# Mutating an antibody Fv against Transmembrane protein 14C

The target is Transmembrane protein 14C: MGLHHLAASSAAVLLAGGTAAYLKANSLPSLVGSAGLASTFMASTYFFTQTDHIGGASLMATLGGVATAAVGYRRYMVAAKPTVPVTLIVMGVLNTAYYGYQTLQFKDNM

The starting Fv, numbered sequentially along each chain: VH: QVQLVQSGAEVKKPGASVKVSCKAFGYTFEDDAIHWVRQAPGQGLEWVGWINPGDGGTRYAQKFQGRVTMTRDTSISTAYMELSRLRSDDTAVYYCARNADDFIFYFDSWGQGTMVTVSS VL: DIQMTQSPSSVSASVGDRVTIACQASQYIGDELNWYQQRPGKAPQLLIYAADNLESGVPSRFSGSGSGTDFTLTINSLQPEDFATYYCQQSFDYPFTFGGGTKLEIK

Modelled complex:
Amino acid sequence: MGLHHLAASSAAVLLAGGTAAYLKANSLPSLVGSAGLASTFMASTYFFTQTDHIGGASLMATLGGVATAAVGYRRYMVAAKPTVPVTLIVMGVLNTAYYGYQTLQFKDNM
Amino acid sequence: QVQLVQSGAEVKKPGASVKVSCKAFGYTFEDDAIHWVRQAPGQGLEWVGWINPGDGGTRYAQKFQGRVTMTRDTSISTAYMELSRLRSDDTAVYYCARNADDFIFYFDSWGQGTMVTVSS
Amino acid sequence: DIQMTQSPSSVSASVGDRVTIACQASQYIGDELNWYQQRPGKAPQLLIYAADNLESGVPSRFSGSGSGTDFTLTINSLQPEDFATYYCQQSFDYPFTFGGGTKLEIK
């Protein structure tokens, strides 16, 4: 099935990136922010794998995607380096598109 | 240990140009933006702009657009700020500062400052 | 441009006192507010970033608070080395702007 794989991968990337930013720049806000975004994808992954609420899990990942893209866009507007902001935007758009579609397919299974 | 070392004080006449250098130590120069901030005598701090040493991209405060040029030489880990058509109100200490965080902007390391005096 | 208003412009205090410095942004800046200390003749040094995060190596007597438009730097139990000028700085939008500074003097 693999419905949770994108959400789980997104959580892993966010935690790895936030940890790397913390280790490089001692930026606790970067670690906390990444963990916050990651938690939405971890919750989605939990509901995909441990419950029958596929529509709800898909909605959580959709909202996490929107939030991740919004954070990425805000950082892109002011960043000297585009790499991390662009990564967040791409990740957010992918989660939103994929899980937004899945939410519609499973709207009766929330 | 991160350190930014700036070039020495300059005295210039109105209409001239000045180029201040900022040599970076203790980190990978290309990874982090270098900002320039100035402080007129007895006054507060004013942001001038930044350079991304990785790709050479720059952003300047509108007030300085057209008069400031920021460059870098990655082979010697050095950033430069050149200010042209100097006037007496450009008299200030010019600082370079590093922003290491990719998400949040704050200046965690500062150079010692370069006094630029513009007088006739 | 986002204007940063600091108050007071100067304050006299004694060693051991608690001092509070305010900073107000002319628009919403979230938590994108930093505090710097500048001793006479020296470059500024970072104290607090993102409103309330203490920079490594900065004494715990310094703390920051606030969000949105109103921010506060608090120094508990002043030490002789704390007599300096303090600046807030927003990093929400270009150009990045600084407050006018607060000079902390020995009473």

All structures and effects on binding described here are computed predictions, not measurements.

## Step 1: heavy D102S

The binder takes on heavy D102S, and what follows is weaker predicted binding. The aspartate, in CDR-H3, forms a salt bridge with target K81. Serine cannot supply that charge, but the mutant has no reliably modelled position on the target, so the cause is uncertain. The starting design remains the current lead.

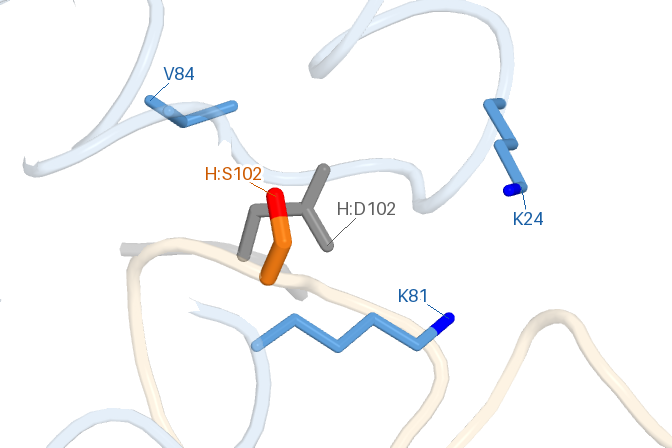
Heavy D102S near target K24, K81 and V84, with the old side chain gray, the new one orange and target residues blue. These views use one predicted model apiece and draw its polar contacts as dashes; some don't hold up in repeat predictions, and the text doesn't count them.

## Step 2: heavy D32N

Introduced into CDR-H1, heavy D32N leaves predicted binding about the same. The aspartate pairs with target K24 and K81, whereas asparagine only grazes K81, and heavy D102 loses its bridge to that lysine too. These charge pairs appear dispensable here. The mutation is not kept.

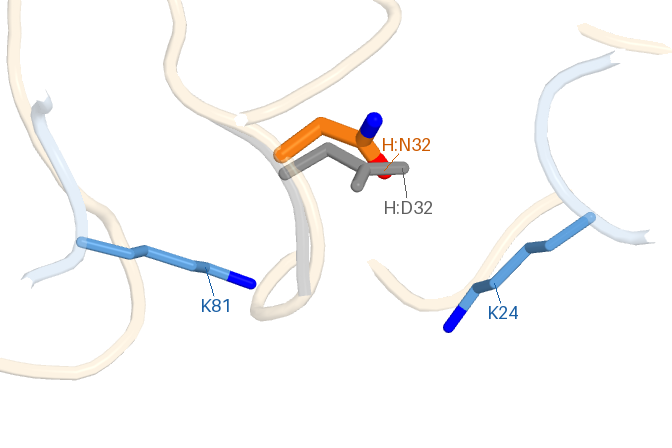
Heavy D32N beside target K24 and K81.

## Step 3: light F92D

The light F92D change seems to hurt predicted binding. The phenylalanine lies against target R74 and hydrogen-bonds to it through the backbone. An acid looks a natural partner for arginine, but the ring's broad surface may matter more. The mutant's placement is too uncertain to confirm this, and phenylalanine stays.

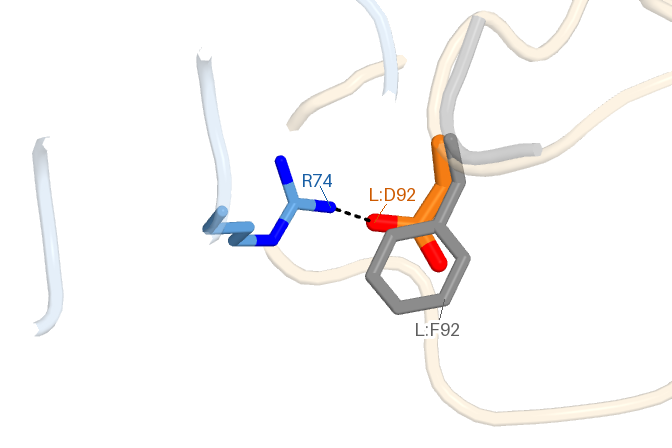
Light F92D beside target R74.

## Step 4: light S56Y

CDR-L2 is changed by light S56Y, with no net effect on predicted binding. Serine has no consistent contact with the target. Tyrosine just reaches target N26, while heavy Y106 loses its hydrogen bond to the backbone of target A25. The extra bulk seems to buy little, so the current lead stands.

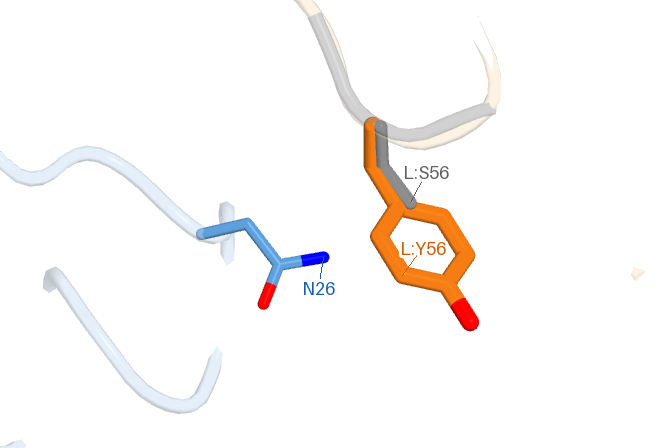
Light S56Y beside target N26.

## Step 5: light E32D

When introduced into CDR-L1, light E32D improves predicted binding. Glutamate bridges to target R74 and R75; the shorter aspartate pairs only with R75, and light F96 now rests against target V78. Keeping the charge on a shorter arm may let the light chain seat more snugly. This becomes the current lead.

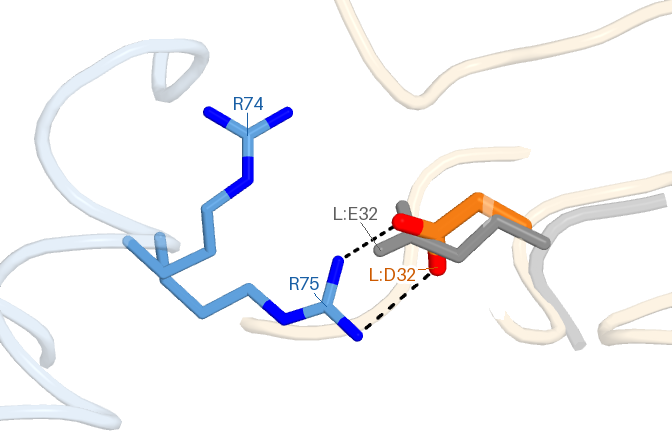
Light E32D beside target R74 and R75.

## Step 6: heavy I104V + light Y94L

The heavy I104V + light Y94L pair seems to help predicted binding. Valine preserves isoleucine's contact with target P29. Leucine still leans on target V78 but gives up tyrosine's hydrogen bond to its backbone.

Heavy W50 now bonds to that backbone and meets target A79, and heavy N52 settles against target A80, although heavy A100 loses a backbone hydrogen bond to target K24. A closer fit of CDR-H2 may explain the gain, but neither mutation can be credited alone. Both enter the current lead.

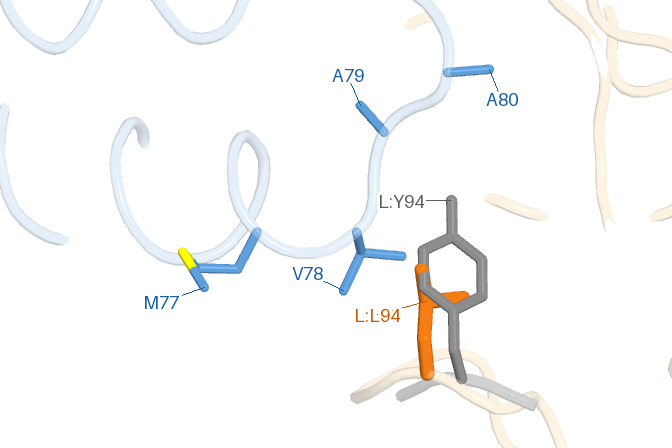
Light Y94L near target M77, V78, A79 and A80.

## Step 7: heavy F105D

The binder is changed by heavy F105D, and stronger predicted binding follows. The ring lies across target R75, V78 and A79, whereas aspartate forms a salt bridge with R75. Pairing with that positive charge plausibly outweighs the lost nonpolar contact.

The rest of CDR-H3 adjusts as well. Heavy D102 gains a backbone hydrogen bond to target R75, heavy F103 shifts its packing from target V71 and R75 to A21 and V84, and heavy V104 leaves target P29. The mutation is carried forward.

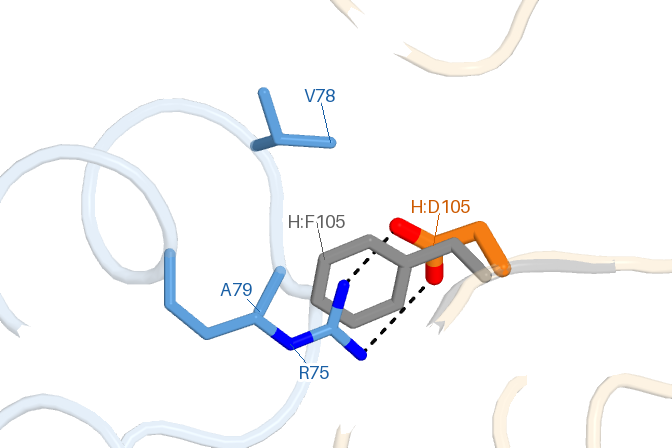
Heavy F105D near target R75, V78 and A79.

## Step 8: heavy A100W

Placed in this binder, heavy A100W severely impairs predicted binding. Alanine only brushes target K24 and A25, while tryptophan presses against K24. Heavy D32 switches its salt bridge from target K24 to K81, and heavy N52 loses its packing against target A80. The indole probably crowds the site and disturbs neighbouring loops, so alanine stays.

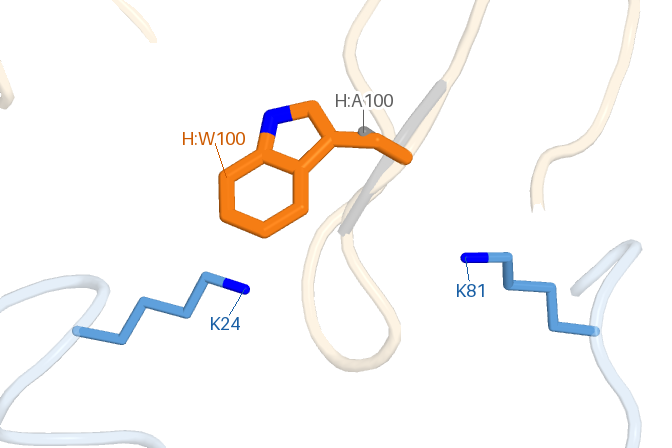
Heavy A100W near target K24 and K81, with the old binder laid onto the new pose.

## Step 9: heavy D31E

The heavy D31E change seems to do little to predicted binding. Either residue hydrogen-bonds to target K81 through its own backbone, which presumably makes side-chain length unimportant. The current lead is unchanged.

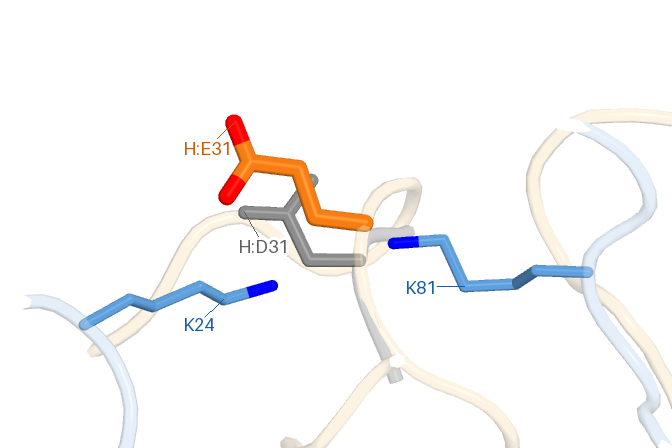
Heavy D31E near target K24 and K81.

## Step 10: heavy N52E + heavy D101S

The binder receives heavy N52E + heavy D101S, and predicted binding falls. Glutamate lies against target A80 and K81 but lacks asparagine's hydrogen bond to the A80 backbone. Serine gives up aspartate's hydrogen bond to target S27 and only skims A25, S27 and S30.

Heavy W50 also loses its packing with target A79, and heavy F103 with target A21. The missing hydrogen bonds are a likely cause, though the blame cannot be divided between the mutations. Neither is kept.

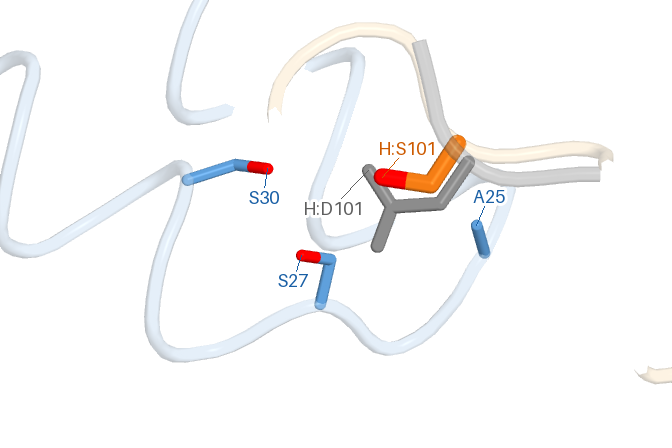
Heavy D101S near target A25, S27 and S30.

## Step 11: heavy D102E

Introduced into the current lead, heavy D102E has no appreciable effect on predicted binding. Glutamate retains the salt bridge to target K81 and the backbone hydrogen bond to R75, adding a bridge to target K24 and packing against K81 and V84. The contacts do not explain why these additions bring no gain. Aspartate is retained.

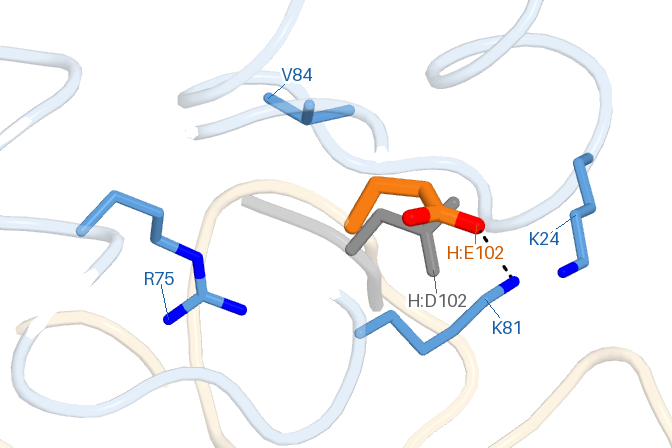
Heavy D102E near target K24, R75, K81 and V84.

## Step 12: heavy F103D

The heavy F103D change is predicted to hurt binding. Phenylalanine nestles among target A21, S30 and V84. Aspartate keeps the backbone bond to target R75 and adds a hydrogen bond to S30, but abandons A21 and V84. Elsewhere, heavy D32 gains a bridge to target K81 and heavy N52 loses packing with target A80. A small, charged group probably suits this largely nonpolar patch poorly, and the ring stays.

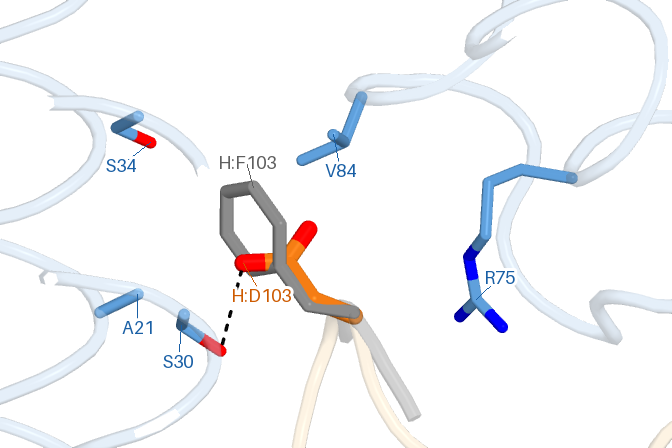
Heavy F103D near target A21, S30, S34, R75 and V84.

## Step 13: heavy D105L

CDR-H3 is changed by heavy D105L, and the predicted result is weaker binding. Leucine trades the salt bridge with target R75 for contact with V78, and heavy D102 loses its backbone bond to that arginine. Heavy F103 moves from target A21 to R75 and L88, while heavy D101 gains a hydrogen bond to target S30.

With both leucine and phenylalanine faring worse than aspartate here, charge pairing looks more valuable than hydrophobic contact. The current lead keeps its aspartate.

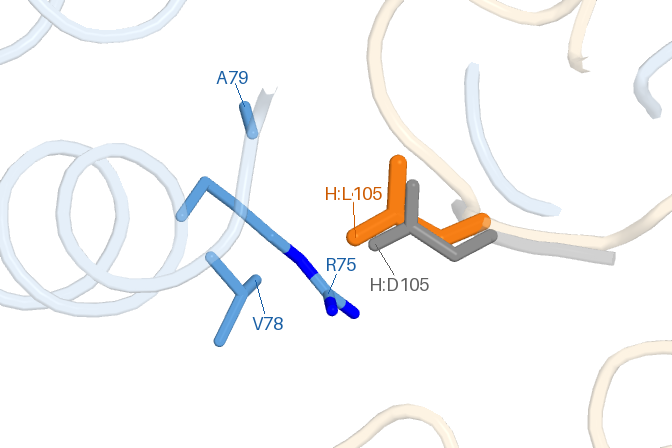
Heavy D105L near target R75, V78 and A79.

## Step 14: heavy D31Q

When introduced, heavy D31Q leaves predicted binding essentially unchanged. The backbone hydrogen bond to target K81 survives, as it does with glutamate, suggesting that charge matters as little as length here. The mutation is set aside.

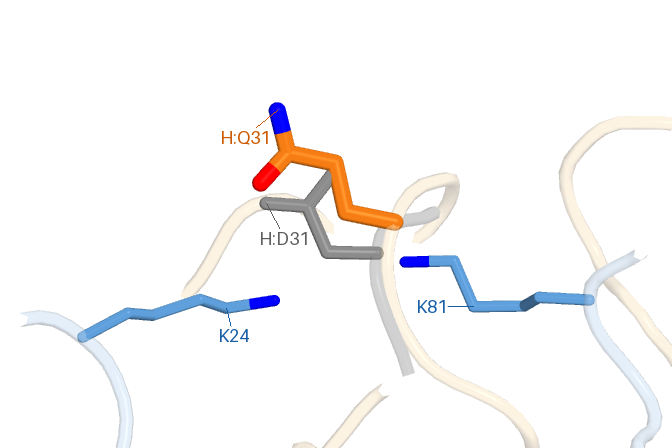
Heavy D31Q near target K24 and K81.

## Step 15: heavy Y106V

The heavy Y106V change seems to hurt modelled binding. Tyrosine makes only glancing contact with target A25 and S27, and valine makes none that persists. Heavy N52 loses packing with target A80, although heavy D32 gains a bridge to target K81 and heavy V104 regains target P29. The direct contacts hardly explain the loss; the ring may help shape CDR-H3. Tyrosine stays.

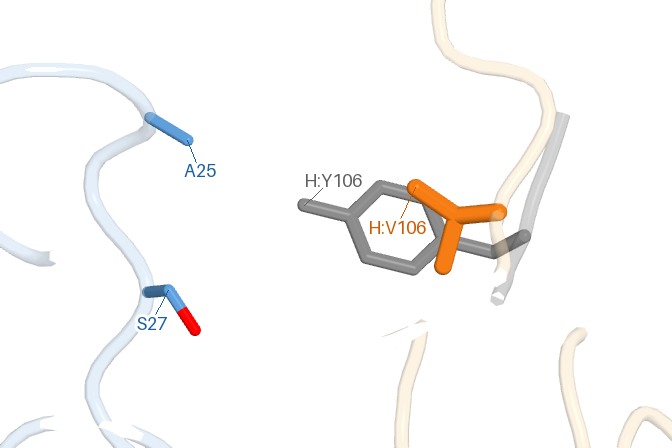
Heavy Y106V near target A25 and S27.

## Step 16: heavy D105L + light N53D

The binder is changed by heavy D105L + light N53D, and predicted binding declines. Light residue 53 rests against target P29 as either asparagine or aspartate. Leucine again exchanges the bridge to target R75 for contact with V78, and heavy D102 again loses its backbone bond to target R75. Heavy F103 slides from target A21 and S30 to V71, R75 and L88.

Since heavy D105L is unfavorable alone, it is the likely cause, and light N53D does not rescue it. Both are dropped.

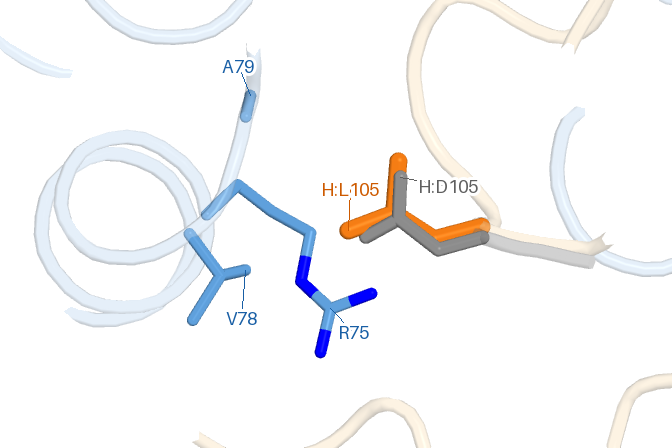
Heavy D105L in the double mutant, near target R75, V78 and A79.

## Light E32D + heavy I104V + light Y94L + heavy F105D

The best design overall combines the mutations from steps 5, 6 and 7: VH: QVQLVQSGAEVKKPGASVKVSCKAFGYTFEDDAIHWVRQAPGQGLEWVGWINPGDGGTRYAQKFQGRVTMTRDTSISTAYMELSRLRSDDTAVYYCARNADDFVDYFDSWGQGTMVTVSS VL: DIQMTQSPSSVSASVGDRVTIACQASQYIGDDLNWYQQRPGKAPQLLIYAADNLESGVPSRFSGSGSGTDFTLTINSLQPEDFATYYCQQSFDLPFTFGGGTKLEIK

Its predicted binding is far better than that of the starting Fv, though confidence in the modelled interface is moderate.

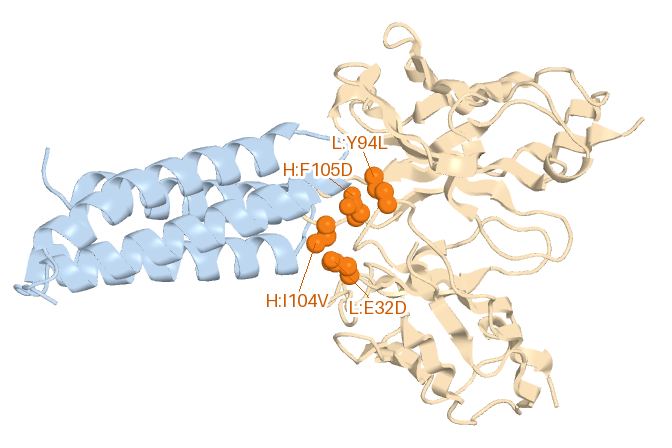
The final complex, with the target pale blue, the binder pale orange and side chains that differ from the start as orange spheres.

## What this target wants from a binder

The predictions favor short acidic side chains facing target R75, namely aspartates at light 32 and heavy 105. They also favor keeping the rings of heavy F103, against target A21, S30 and V84, of light F92, against target R74, and of heavy Y106, despite its faint contact.

Around target V78 to A80, the preferred design combines nonpolar contact from light L94, light F96 and heavy W50 with hydrogen bonds from heavy W50 and N52 to the target backbone. Heavy N52 and D101 look worth preserving, though they are only changed together. At heavy 102, either acid is preferred to serine, while heavy 31, heavy 32 and light 56 tolerate the substitutions tried.

The models argue against great bulk at heavy 100, hydrophobic residues at heavy 105, and replacing interface rings with acids simply because this site is rich in lysine and arginine.